The target is a DUF1697 domain-containing protein, possibly just one domain of it. The site offers an exposed strand with helices beside it, and the binder is a 71-residue minibinder.

Target sequence: MAELRTLMEGLGHQAVRTHLQSGQAVFTAASGDEESLADGLAAAIERHFGFAVDVIVRDHAYLSAVVERCPFPAAELESKQLHVTYFSAPVTPDRFAGIDQQDHLPEEFRLGDRALYLYAPEGLGRSKLAERLSKPRVTKGVIATTRNWNTVRKLAELTED

Starting binder: RRRRRRRRRLSAAERERLRRLFERIMAFLRELFRELGLEPDGWIYDEENNVLYFRLNGRLSIEIKIKDDDD

The two are predicted to dock like this:
């Protein structure tokens, strides 16, 4: 990670010009789609700060739908028993071919729209299934973000900070 | 004996440096969006995962993670 003070000094005058160019790029992307905005923001941050970031943009309606379409009885579960993994792009079922669900019962996972729901009644820390679902064979080429159910609901709202 | 978590554990100094860096990113984006007439309306810093979240224009949720360079 770059030294923050050095970054600031190196980008003094450049920061103003980069900010204006970055603003134009973000404005163009904001009138486009989610992927374009994500790319624009990532580029603006990397240009200004000198390090790479991953940016994921999701529609608020999509986050709400993830909550609404949960295939598990979320109201009857504790937050630590239910997790969602968000993917930055669609994943195909063949990524999961090496994972036999019968080996992991009572833990279960279900695929959703660019998402995976994981039921782990004993929590994530003891879940061999969660460990296997986090391996590169499942996540290569995409950004995978796993959150407990309380966080999933909070992200769908984002009105409470 | 050292215990390893699923993710590599950061020292207190490294965590503080990341927090300050995300504060700088947030300040940069607030200014950028302000000039564009856009207003972020929620910020969450998830220290456990080192991720910054915010919502833009009540419609879009944005997630920002600094890429790991540990491997």
């Amino acid at each position: 990670m770059a030294e923050l003070r050095t970054l600031m000094e190196g980008l003094g005058h450049q920061a103003v010009r980069t900010h204006l160019q970055s603003g134009q790029a973000v404005f163009t992307a904001a009138s486009g789609d989610e992927e374009s905005l994500a790319d624009g923001l990532a580029a603006a941050i990397e240009r200004h700060f000198g390090f790479a970031v991953d940016v994921i943009v999701r529609d608020h309606a999509y986050l709400s739908a993830v909550v609404e379409r949960c295939p598990f009885p979320a109201a009857e579960l504790e937050s630590k028993q239910l997790h969602v993994t968000y993917f930055s792009a669609p994943v195909t079922p063949d990524r999961f071919a090496g994972i036999d669900q019968q080996d992991h019962l009572p833990e279960e996972f279900r695929l959703g729209d660019r998402a995976l729901y994981l039921y782990a009644p004993e929590g994530l820390g003891r879940s061999k299934l969660a460990e296997r679902l986090s391996k590169p064979r499942v996540t290569k080429g995409v950004i995978a973000t796993t959150r407990n159910w309380n966080t999933v609901r909070k992200l769908a709202e984002l009105t409470e900070d | 004996r050292r215990r390893r978590r699923r993710r590599r554990r950061l020292s207190a100094a490294e965590r503080e440096r990341l927090r300050r860096l995300f504060e700088r990113i947030m300040a940069f984006l607030r200014e950028l969006f302000r000039e564009l007439g856009l207003e972020p309306d929620g910020w969450i810093y998830d220290e456990e995962n080192n991720v910054l979240y915010f919502r833009l224009n009540g419609r879009l949720s944005i997630e920002i993670k600094i890429k790991d360079d540990d491997d």

Every structure and effect here comes from computational prediction, not measurement. Each variant is compared with the working design, the best binder so far, and all mutations are in the binder.

## Variant 1

Binder I44 touches target K154 and L158, and binder R55 touches target L158 and T159. Would I44L with R55Y give a better predicted binder?

Result: No, a far worse one. The complex cannot be modelled reliably. Reshaped side chains may fit poorly around target L158, but either mutation could be responsible.

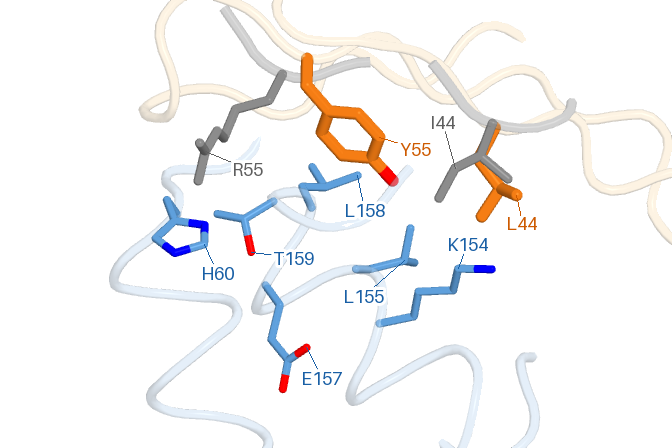
R55Y and I44L overlaid on the earlier pose near target K154, L158 and T159, with old side chains gray, new ones orange and target residues blue. Only one of the repeated predictions is pictured each time, with dashes for its possible hydrogen bonds; only those that persist from model to model count as bonds in the text.

## Variant 2

Binder I25 rests against target I45, F49 and F51, and binder I64 against target I45 and V53. Is the predicted effect of I25M with I64R on affinity enhancing, neutral or detrimental?

Result: Strongly detrimental. No dependable pose emerges. Burying arginine's charge among hydrophobic side chains is a likely cause, though the methionine may contribute.

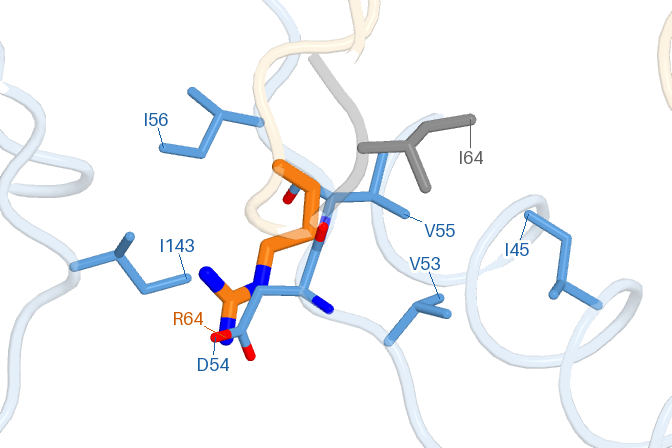
I64R overlaid on the earlier pose near target I45, V53 and V55.

## Variant 3

Binder L21 touches target F51, and binder N49 touches target R147. Binder E63 pairs its backbone with target I56, rests against it and forms a salt bridge with target R58. Do L21R, N49Y and E63S leave the target more firmly bound in the model?

Result: No, about as firmly. In a shifted pose, the arginine still touches target F51, the tyrosine reaches target H83, T146 and R147, and the serine keeps the backbone pairing and hydrogen-bonds to target R147. These gains may offset the lost salt bridge. The starting design stays.

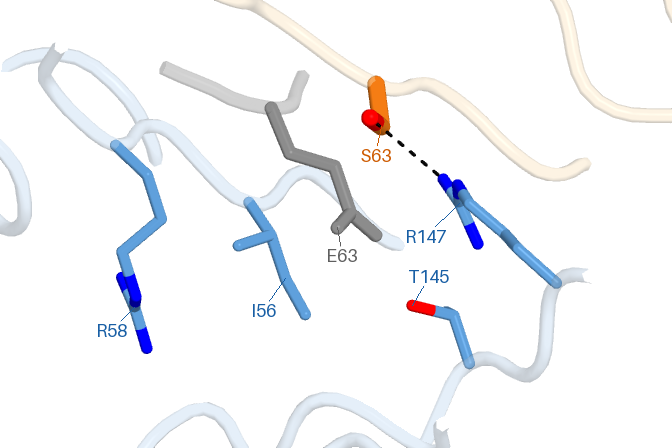
E63S beside target I56, R58 and R147.

## Variant 4

Binder L60 touches target V57, binder S61 pairs its backbone with target R58, and binder I62 touches target L41. Does the L60F, S61N, I62K variant gain or lose predicted affinity?

Result: It loses a great deal. Its placement becomes uncertain. The mutations add bulk and charge along the pairing strand, and lysine seems especially ill suited to a hydrophobic contact.

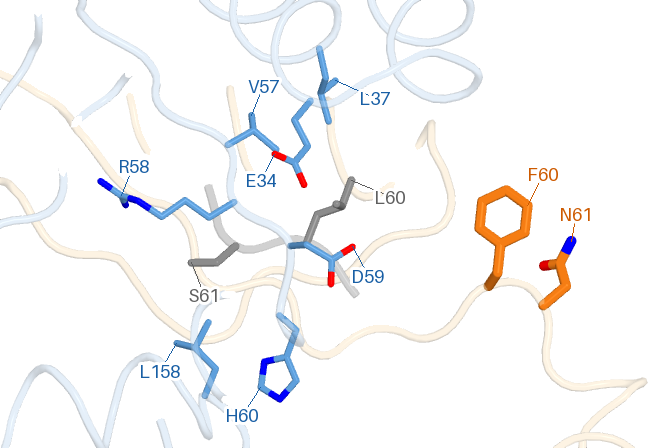
S61N and L60F overlaid on the earlier pose near target V57, R58 and H60.

## Variant 5

Binder L60 lies against target V57, and binder E63 against target I56 and R58. What do L60K and E63R do to predicted affinity?

Result: They reduce it sharply. No trustworthy complex forms. Variant 3 survives without the salt bridge, so added positive charge is the likelier problem, whether beside target V57 or near target R58 and R147.

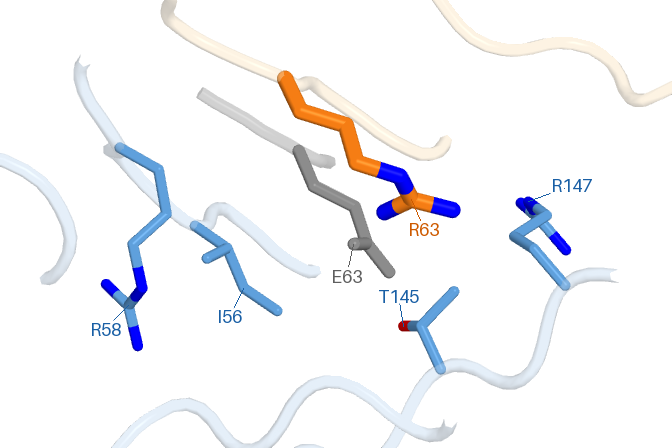
E63R with target I56, R58 and R147.

## Variant 6

Binder L21 touches target F51, while binder S61 meets target R58 through its backbone alone. Would L21R with S61L make a better binder in the prediction?

Result: Yes, a better one. The pose shifts, and the arginine still touches target F51. The leucine keeps the backbone pairing and adds contacts with target L63, L155 and L158. Covering this hydrophobic patch plausibly explains the gain, though the mutation is not tested alone. Both mutations enter the working design.

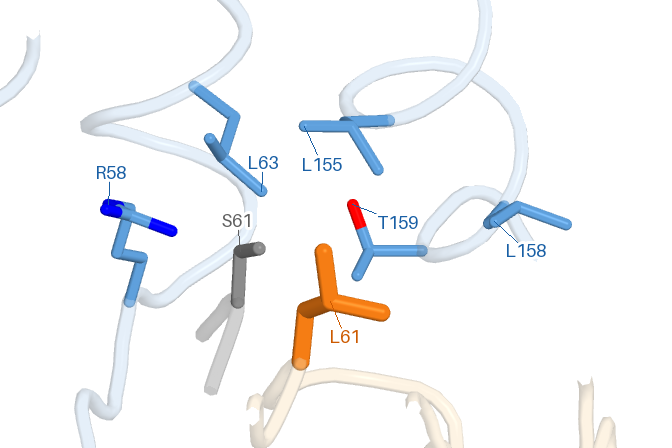
S61L among target R58, L63, L155 and L158.

## Variant 7

Binder L61 sits among the target's leucines, and binder E63 now forms salt bridges with target R58 and R147. Binder K67 lies along target A52 to D54, with a salt bridge to the aspartate. Are L61E, E63G and K67E predicted to be enhancing, neutral or detrimental?

Result: Highly detrimental. The model finds no convincing arrangement. Each mutation could hurt: one puts charge in a hydrophobic patch, glycine loosens a strand, and the other glutamate faces target D54.

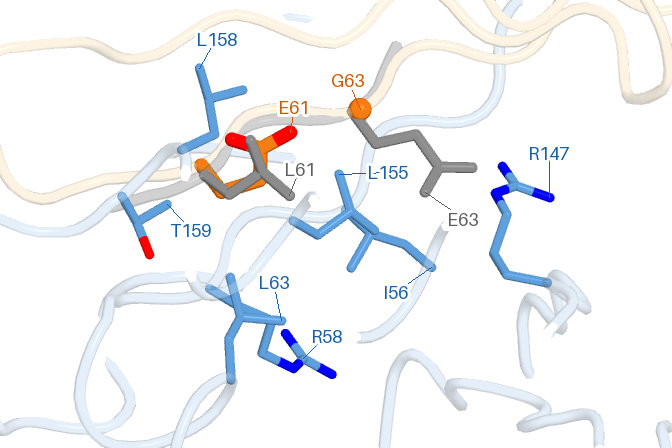
L61E and E63G near target R58, L63, R147 and L155.

## Variant 8

Binder R24 touches target F49, and binder R55 now hydrogen-bonds to the backbone of target L158. With R24E and R55F, is the target predicted to be held more firmly?

Result: No, less firmly. The glutamate still touches target F49. The phenylalanine meets target L158 and T159 but cannot make the hydrogen bond, and binder I44 and I64 lose contacts. This end of the target helix may prefer arginine to a ring, although R24E could share the blame.

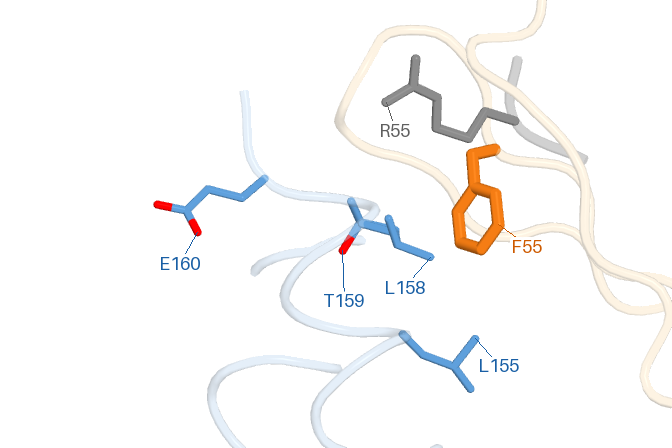
R55F beside target L155, L158 and T159.

## Variant 9

Binder Y53 hydrogen-bonds to target R147 and touches target L155. Binder L61 pairs with target R58 and covers the leucine patch. Does the Y53L, L61P variant gain or lose computed affinity?

Result: It loses heavily. The new leucine keeps only target L155. The proline touches target R58, L63 and T159 but has no backbone NH to donate, and the pairing disappears. Binder R59 also loses its pairing with target H60, and binder E63 its bridge to target R58. A disrupted strand is the likely cause.

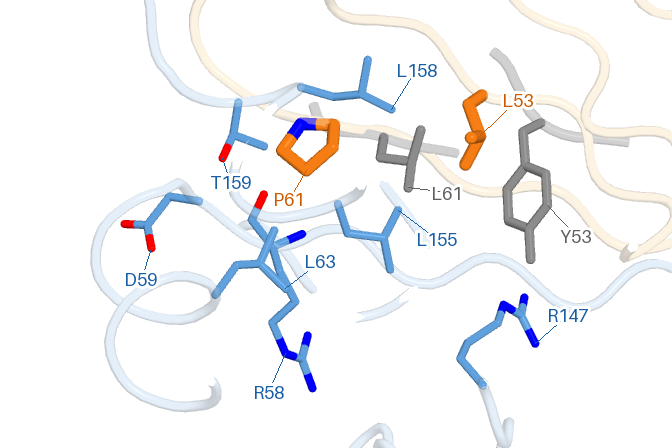
L61P and Y53L near target R58, L63, R147 and L155.

## Variant 10

Binder L38 only grazes target V26 and F27, and binder N49 touches target R147. What do L38M and N49Y do to modelled affinity?

Result: They raise it. The methionine makes no lasting contact. The tyrosine lies against target R147 and T151 and hydrogen-bonds to the side chain and backbone of target N148, which binder E48 now also reaches. The ring and hydroxyl probably help, although N49Y brings no net gain alongside the other mutations of variant 3. Both mutations are carried forward.

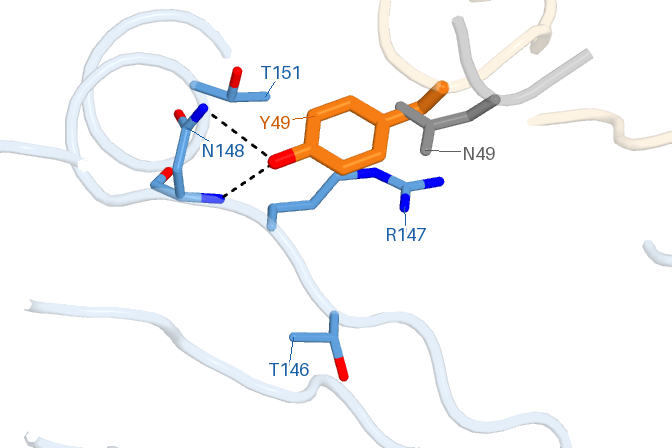
N49Y with target R147, N148 and T151.

## Variant 11

Binder L32 has no stable contact at this stage, binder Y49 engages target R147, N148 and T151, and binder L56 brushes target L37. Would L32Y, Y49Q and L56F yield a better predicted binder?

Result: No, a much worse one. In a shifted pose, the new tyrosine hydrogen-bonds to the backbone of target G40 and L41 and touches target L41 and A44. The phenylalanine has no steady partner, and the glutamine only skims target R147. Losing the bonds to target N148, including that from binder E48, may outweigh the additions.

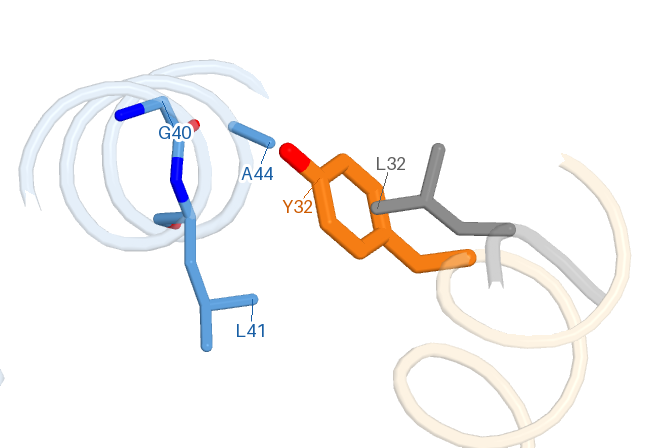
L32Y near target G40, L41 and A44, with the old binder overlaid on the new pose.

## Variant 12

Binder F28 nestles against target A44, I45, H48 and F49. Binder K67 runs along target A52 to D54 and makes its salt bridge. Is F28Y with K67M enhancing, neutral or detrimental in the prediction?

Result: Neutral. The tyrosine keeps these contacts except target I45, and the methionine keeps all but the salt bridge. Shape and backbone pairing seem to matter more here than charge. Neither mutation is kept.

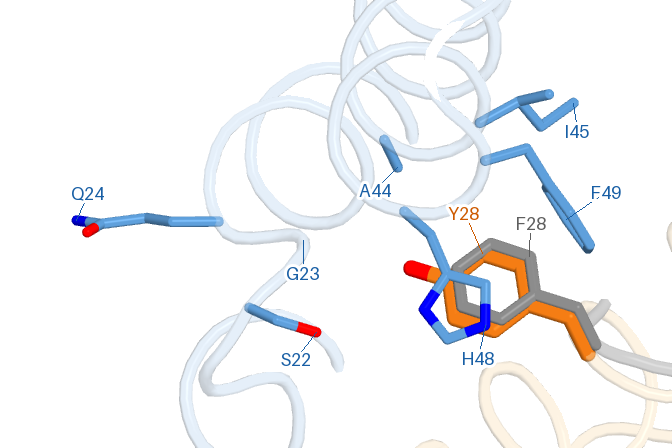
F28Y beside target A44, I45, H48 and F49.

## Variant 13

Binder R24 touches target F49, binder Y49 bonds to target N148, and binder L61 covers the leucine patch. Do R24E, Y49N and L61S leave the target more firmly bound in the model?

Result: No, far less firmly. The glutamate keeps its contact, but the asparagine hardly reaches target R147, the bonds to target N148 vanish, and the serine retains only backbone pairing. The reversions support the value of tyrosine and leucine, with R24E again clouding the inference.

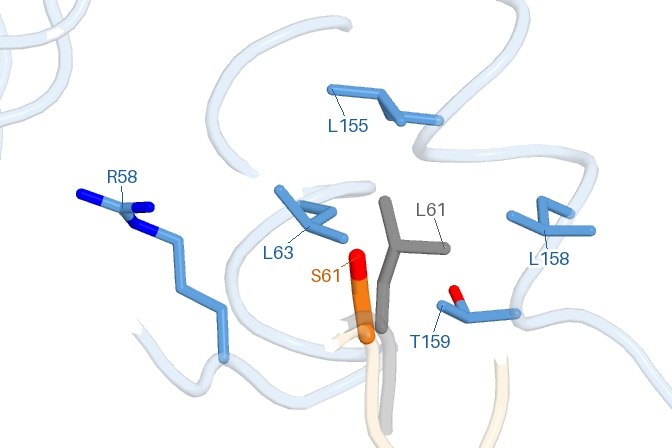
L61S with target R58, L63, L155 and L158.

## Variant 14

Binder R24 rests on target F49, and binder D68 has no regular partner. Does the R24V, D68V variant gain or lose predicted affinity?

Result: Neither; it is about unchanged. Valine 24 still touches target F49, and valine 68 stays out of contact. Position 24 apparently needs no positive charge, though glutamate appears there only in poorer variants. The working design stands.

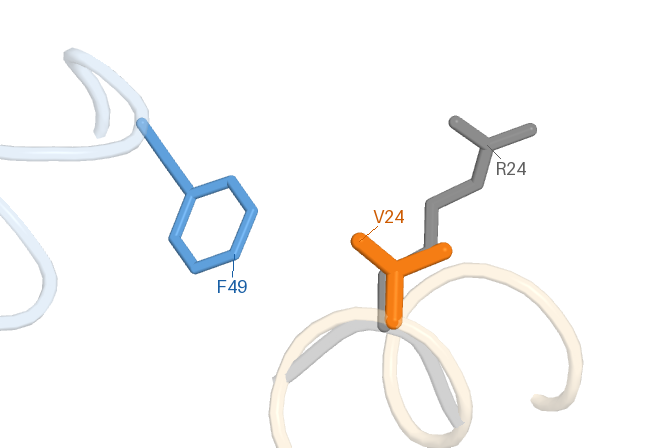
R24V beside target F49.

## Variant 15

Binder L32 lacks a steady contact, binder Y53 meets target R147 and L155, and binder K65 pairs its backbone with target D54. What do L32M, Y53R and K65E do to predicted affinity?

Result: They raise it. The methionine reaches target M1, and binder E35 and L36 now engage target R5. The arginine keeps target L155 and the glutamate keeps its pairing, yet each sits near a like charge, target R147 and D54 respectively. The new helix contacts may help, but the contacts do not fully explain the gain. All three mutations are adopted.

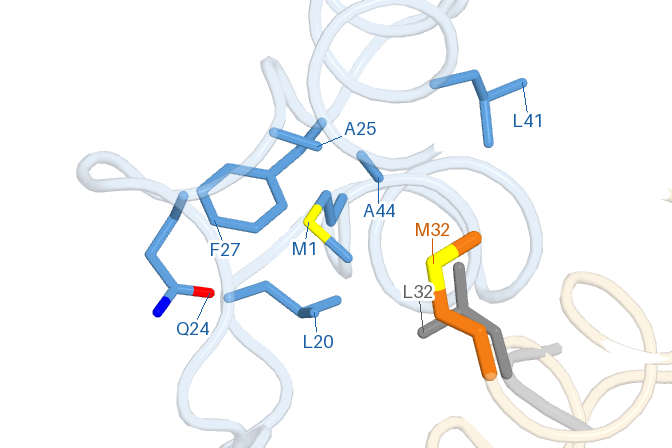
L32M near target M1, L41 and A44.

## Variant 16

Neither binder M38 nor binder D41 touches the target consistently. Would M38E with D41S give a better predicted binder?

Result: No, an equivalent one. Both positions stay out of steady contact, which probably explains their tolerance. Binder I62 gains target L41, while binder E35 loses its bond to target R5. Neither mutation is kept.

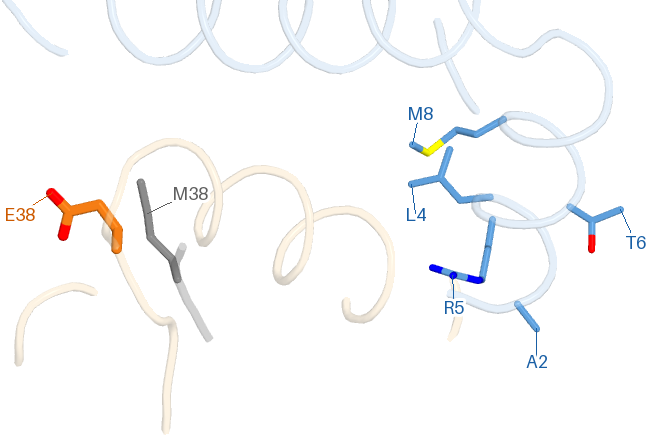
M38E with target L4, R5 and M8.

## What the predictions favor

The best design is variant 15, carrying L21R, L32M, L38M, N49Y, Y53R, S61L and K65E. It is predicted to bind far better than the start, with a confidently modelled interface.

Final binder: RRRRRRRRRLSAAERERLRRRFERIMAFLREMFRELGMEPDGWIYDEEYNVLRFRLNGRLLIEIEIKDDDD

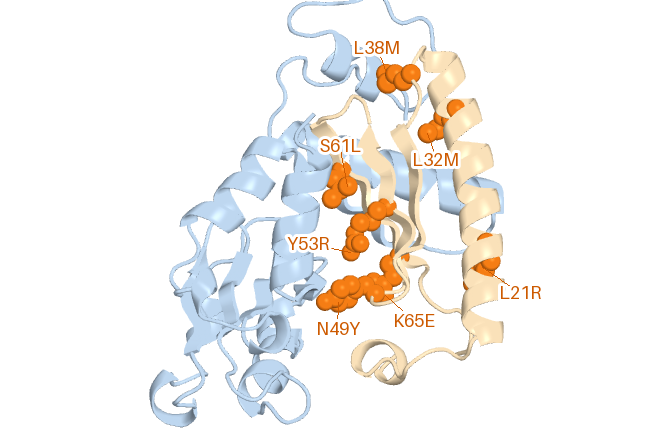
The final complex, with the target pale blue, the binder pale orange and side chains that differ from the start as orange spheres.

The predictions favor an unbroken binder strand from position 59 to 67, pairing with the target backbone from H60 to A52. Along it, they favor leucine at 61 for the target's leucine patch, hydrophobic side chains at 60, 62, 64 and 66, and glutamate at 63 near the target's arginines, where serine also seems tolerable.

On the binder helix, they favor hydrophobic residues at 25, 29 and 33 and an aromatic at 28, against the target surface of L41, I45, F49 and F51. Elsewhere they favor tyrosine at binder 49 for target R147 and N148, and arginine at binder 55 for the backbone of target L158. Methionine at binder 32 looks promising, while binder 38, 41 and 68 seem permissive.

As inferences from combined mutations, the predictions argue against proline or glycine in the pairing strand, charge at its hydrophobic positions, arginine at binder 63, and rings at binder 55.